Designing a nanobody against a BrnT family toxin

The target is a bacterial toxin of the BrnT family, and the binder is a nanobody, numbered sequentially along its chain.

Target sequence: MVKQHWIDHAIFKWDEAKAESNRRKHGVGFEQAVSAFDDPCALVRYDAAHSQEEDRFHLLGMVGTTLVLLVVFTEQDVIRIISARKATRQEVRYYERHR

Starting nanobody: EVQLVESGGGLVQAGDSLRLSCTASGRTSSPVGMAWFRQAPGKEREFVSVINTILGRTDYADSVRGRFSISADSAKNTVYLQMNSLKPEDTAVYYCAVITSGRLSGGYRPSEYDHWGQGTQVTVSS

Backbone model:
């Protein structure tokens, strides 16, 4: 099943089975992952190593006041969330250094 | 490496419209943000407009707001600047720029951009 959300005219979609698997593995919901895109300081980069058939990106973004997530997604007409997890300590330091 | 090629510049009369294009070429990273800057003789390069290609968010310098419109075609790695109601003070070299990684919001300072085009001249006569 595909879910849809909107931020600033962007449409977010994901596979619900992947969302449930991600919650079990990482304790992170894809709804939380969408919230990370509201972070004006979020850092995005292109993942050339995994962008063979679709462009794949990584976002480091804060949810609330303390939680930084790493979100893997693709983008064409819509943003499709692939996975989300808590950022590592190194990733948090990188995020804070480049805000 | 990313190569940016601007086109669409030229000489026009005040009140005319002009559409600039900028295409990213080469086997490169997809951009996260794309922008137009401009530089008039004897002046510093100034921000004109930006588009975040992930969220589709746009912004404009106050001097062009309501007259210029930025858009992107992500399938072609191309950004456009539609310039309406042109004035002599819009005369400048227009530069396209891209960010391949960076903040989801921002893009107002030249120092944020990884790659720049060679520029295209826009001249608006009175």

The site centers on the target's strand from Leu43 to Tyr46, the loop leading into it, and the nearby Phe37 and Phe57. All three of the nanobody's binding loops, CDR1 to CDR3, touch the target. Every structure and outcome here is a model's prediction, untested by experiment. Each step makes swaps in the template, the best design so far, and is compared with it.

1. Assuming the binder acquires T28D/R103K/S105G, the complex is predicted to be far more stable. In CDR3, Lys103 keeps the arginine's contacts with target Cys41 and Leu43 and adds hydrogen bonds to the backbone of His98 and Arg99. Gly105 replaces a packing contact on target Pro40 with a backbone hydrogen bond, while Asp28 in CDR1 only grazes the target. The new bonds plausibly explain the gain, though no swap can claim it alone. All three enter the template.

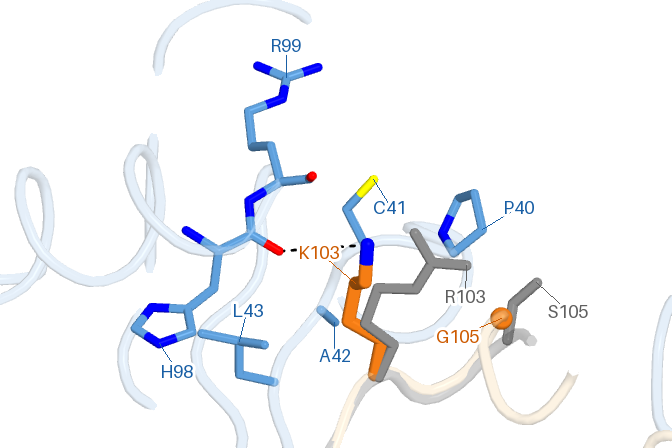
R103K and S105G beside target Pro40, Cys41, His98 and Arg99, with old side chains gray, new ones orange and target residues blue. Only one of the repeated predictions is pictured each time, with dashes for its possible hydrogen bonds; a bond that most other predictions lack is treated as absent in the text.

2. For K103I, the prediction is a large setback. The model finds no reliable placement for the binder. Short, branched isoleucine has no amino group to offer the backbone of target His98 and Arg99, which suggests that a hydrophobic side chain is not enough here.

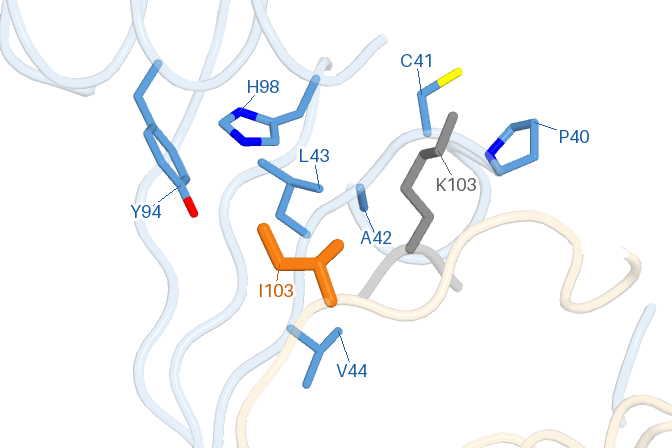
K103I laid onto the template's pose, near target Cys41, Leu43 and His98.

3. The computed verdict on S30W/L55R is strongly detrimental. In CDR1, Trp30 still lies against target Tyr46 and Phe57 but lacks the serine's hydrogen bond to Asp55. In CDR2, Arg55 trades leucine's packing against target Phe37 for a hydrogen bond to its backbone and a salt bridge with Asp38. These polar gains apparently fail to repay the losses.

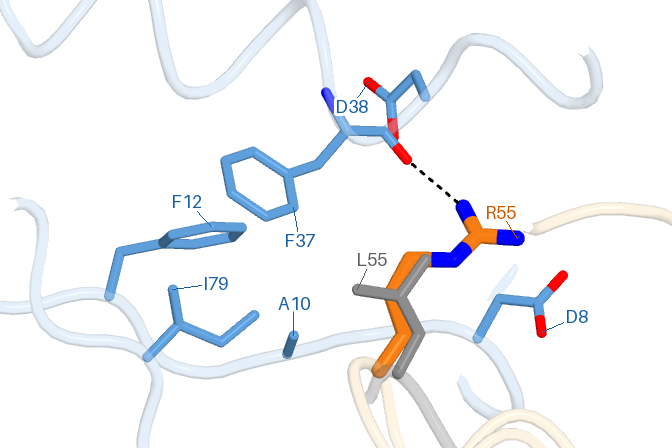
L55R near target Phe37 and Asp38.

4. The G56R/S101T/G106L variant, set against the template, is predicted to be a weaker binder. Arg56 gains a salt bridge with target Glu75 where glycine had no steady contact, and Thr101 meets target Arg45 as serine did. Leu106 gives up glycine's light touch on target Pro40, and the binder's Leu104 loses target Leu59. CDR3 may sit less snugly, but the responsible swap is unclear.

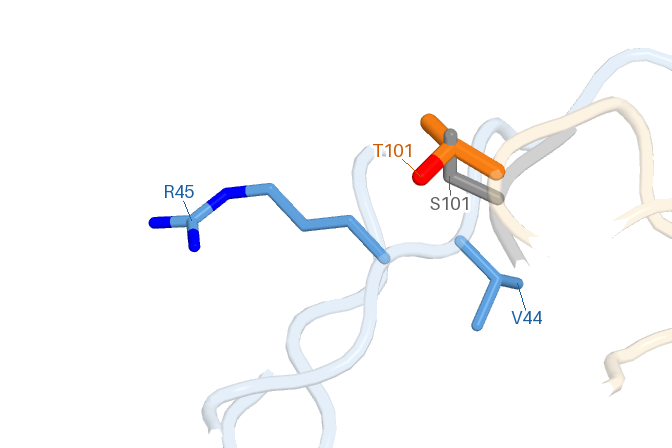
S101T beside target Val44 and Arg45.

5. Predicted binding with L55H/K103Q/G105T worsens sharply. No dependable complex emerges. The swaps put a polar ring in place of the leucine against target Phe37, remove the charge near His98 and Arg99, and add a branched side chain where glycine bonds to Pro40. Any of these could contribute.

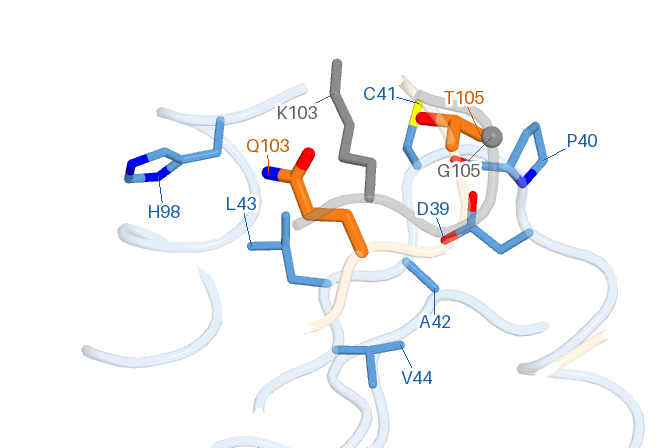
K103Q and G105T laid onto the template's pose, near target Pro40, Cys41 and His98.

6. With D28G/L104I/G106I, the complex is expected to be less stable. Ile104 keeps the backbone bond to target Ala42 and the contact with Val44, but touches Pro40 instead of Phe37 and Leu59. Gly28 remains peripheral, and Ile106 finds no lasting partner. Isoleucine branches closer to the backbone than leucine and may fill the hydrophobic patch less well, though it is not tested alone.

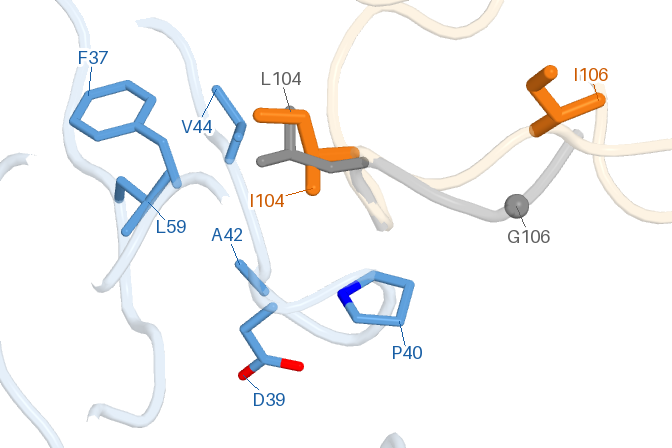
L104I and G106I near target Phe37, Pro40, Val44 and Leu59.

7. For S29T/G106A, the prediction is an improvement. Thr29 rests against target Tyr46, which serine only brushes, and the binder's Ser30 adds packing against target Asp55. Ala106 loses glycine's faint contact with target Pro40. A closer CDR1 fit is a plausible cause, although the swaps cannot be separated. Both join the template.

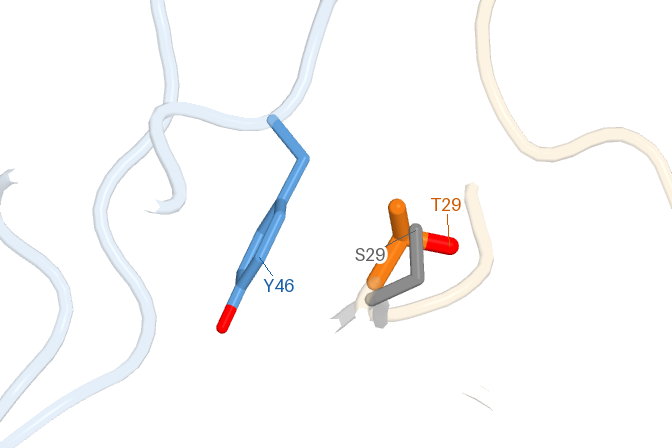
S29T beside target Tyr46.

8. The computed verdict on S101E is inconsequential. Glutamate lies against target Arg45 just as serine does, and no salt bridge appears despite their opposite charges. The template keeps Ser101.

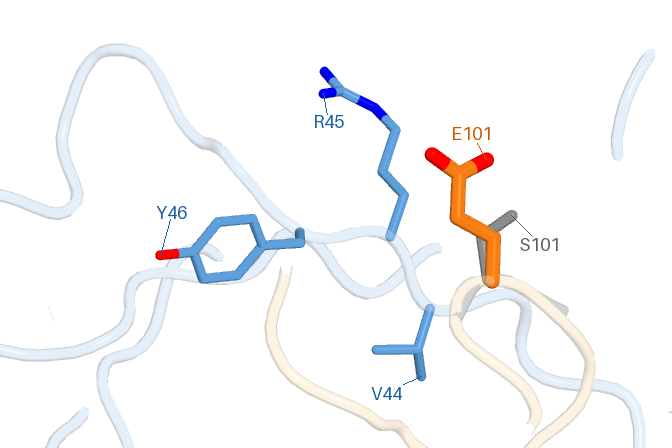
S101E beside target Val44, Arg45 and Tyr46.

9. The G102L variant is predicted to bind far more weakly than the template. Gly102 forms a backbone hydrogen bond with target Val44, and with leucine the model cannot settle on a pose. Such a close approach to the strand probably leaves no room for a bulky side chain.

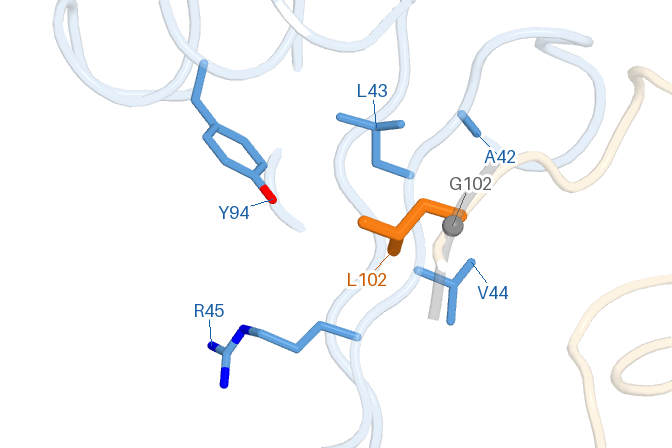
G102L near target Leu43, Val44 and Arg45.

10. Modelled binding with L104G worsens greatly. Leu104 covers target Phe37, Ala42 and Val44, and without its side chain the binder has no convincing placement. Glycine could in principle keep the backbone bond to Ala42, so the hydrophobic packing is probably what matters.

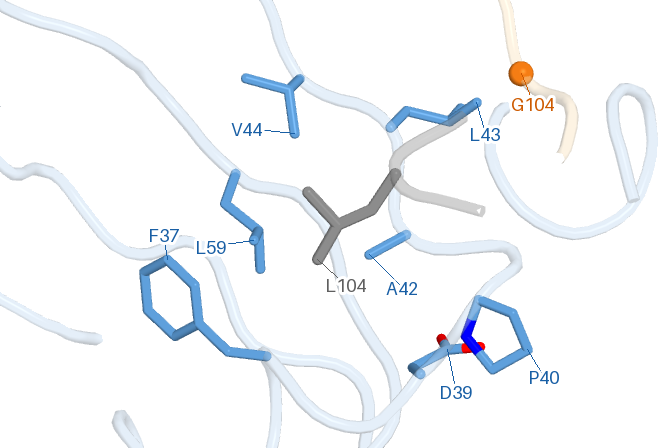
L104G laid onto the template's pose, near target Phe37, Ala42 and Val44.

11. Should the binder acquire S30F/L55F, the complex is predicted to be much less stable. Phe55 extends its contacts beyond target Phe37 to Ile7 and Ile79, but Phe30 cannot make the serine's hydrogen bond to target Asp55. Elsewhere, binder Thr29 leaves target Tyr46, framework Lys76 loses its salt bridge with target Glu75, and binder Lys103 loses its bond to target His98. The added bulk may shift the whole binder.

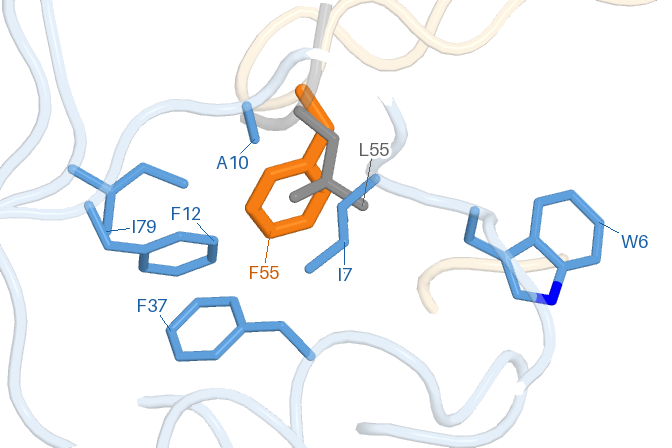
L55F near target Ile7, Phe37 and Ile79.

12. For R57K, the prediction is a neutral change. In CDR2, the arginine's salt bridge with target Asp8 gives way to a simple contact with lysine, suggesting that this bridge contributes little. The template keeps Arg57.

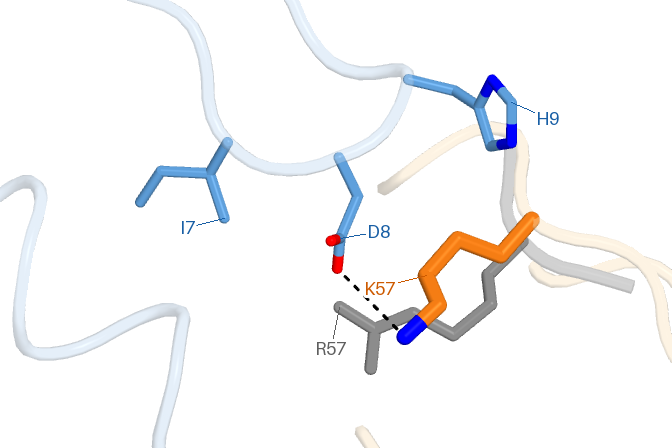
R57K near target Ile7, Asp8 and His9.

13. The computed verdict on L104V is strongly detrimental. Valine retains the contact and backbone bond with target Ala42 but no longer reaches Phe37 or Val44, and binder Ser30 loses its packing against target Asp55. Position 104 seems to need leucine's reach as well as its hydrophobicity.

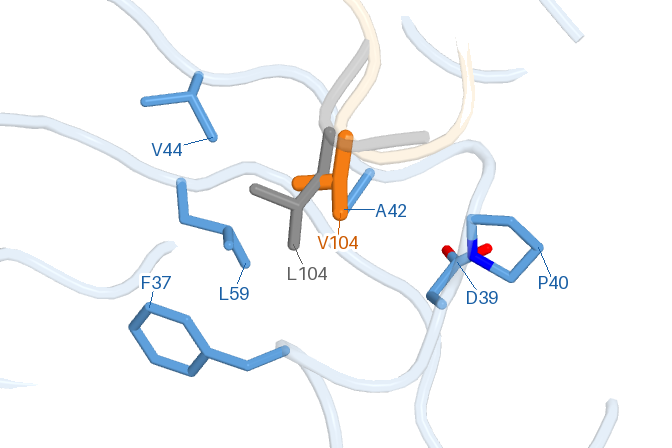
L104V near target Phe37, Ala42 and Val44.

14. Against the template, L55V/S101G/L104Y is expected to be a much weaker binder. The model gives no trustworthy arrangement. Both leucines that meet target Phe37 are replaced, one by a shorter residue and one by a larger, more polar one, and the side chain against target Arg45 disappears. The loss cannot be assigned to a single swap.

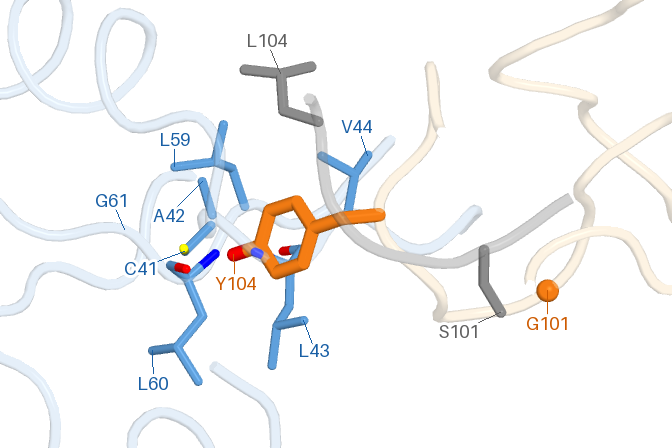
L104Y and S101G laid onto the template's pose, near target Ala42, Val44 and Leu59.

15. Predicted binding with I99M improves. Neither residue at this CDR3 position touches the target steadily, so the contacts do not explain the gain. Flexible methionine may help the loop settle, but that is conjecture. Met99 enters the template.

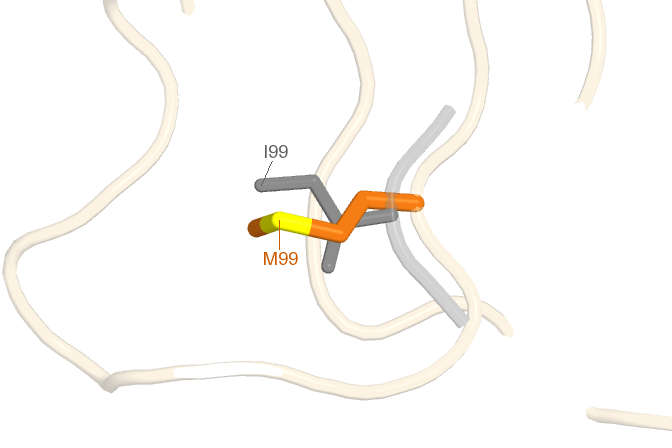
I99M, with no target residue close enough to be drawn.

16. If the binder acquires T29K, the complex is predicted to be about as stable as before. Lysine lies against target Tyr46 as threonine does, perhaps through the hydrocarbon part of its side chain. The template keeps Thr29.

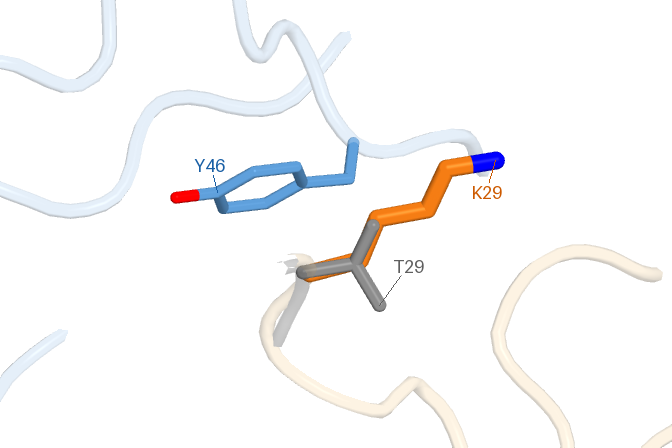
T29K beside target Tyr46.

The best design is the template from step 15, carrying T28D/S29T/I99M/R103K/S105G/G106A. Its interface is modelled with confidence, and it is predicted to bind far better than the starting nanobody.

Final nanobody: EVQLVESGGGLVQAGDSLRLSCTASGRDTSPVGMAWFRQAPGKEREFVSVINTILGRTDYADSVRGRFSISADSAKNTVYLQMNSLKPEDTAVYYCAVMTSGKLGAGYRPSEYDHWGQGTQVTVSS

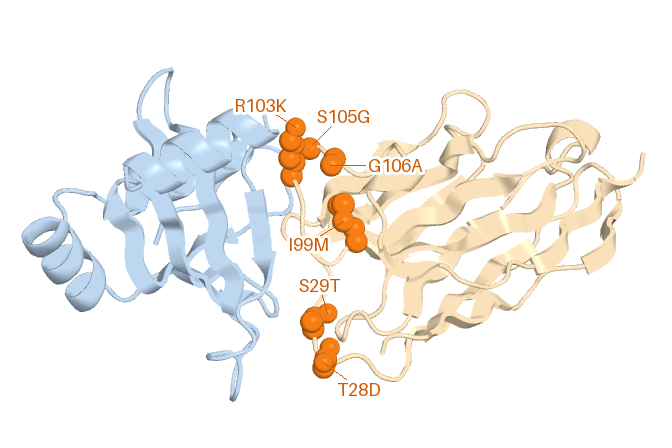
The whole final complex, with the target pale blue, the binder pale orange and side chains that differ from the start as orange spheres.

The predictions favor a CDR3 that runs close along the target, with binder Gly102, Leu104 and Gly105 forming backbone bonds to target Val44, Ala42 and Pro40. The clearest preferences are glycine at 102, a long, positively charged side chain at 103, where lysine reaches the end of the target chain, and leucine at 104 to fill the patch of target Phe37, Val44 and Leu59.

Around this core, the predictions favor a small hydrogen-bonding serine at binder position 30, facing target Asp55, and leucine at 55, against target Phe37, although these positions are only ever changed alongside others. There is more latitude elsewhere in the binder: threonine or lysine at 29, arginine or lysine at 57, and serine or glutamate at 101. The swaps to avoid add bulk at 102, remove the charge at 103 or reshape the leucine at 104. Aromatic rings at 30 are also suspect, and a new salt bridge is no assurance of better predicted binding when existing contacts are lost.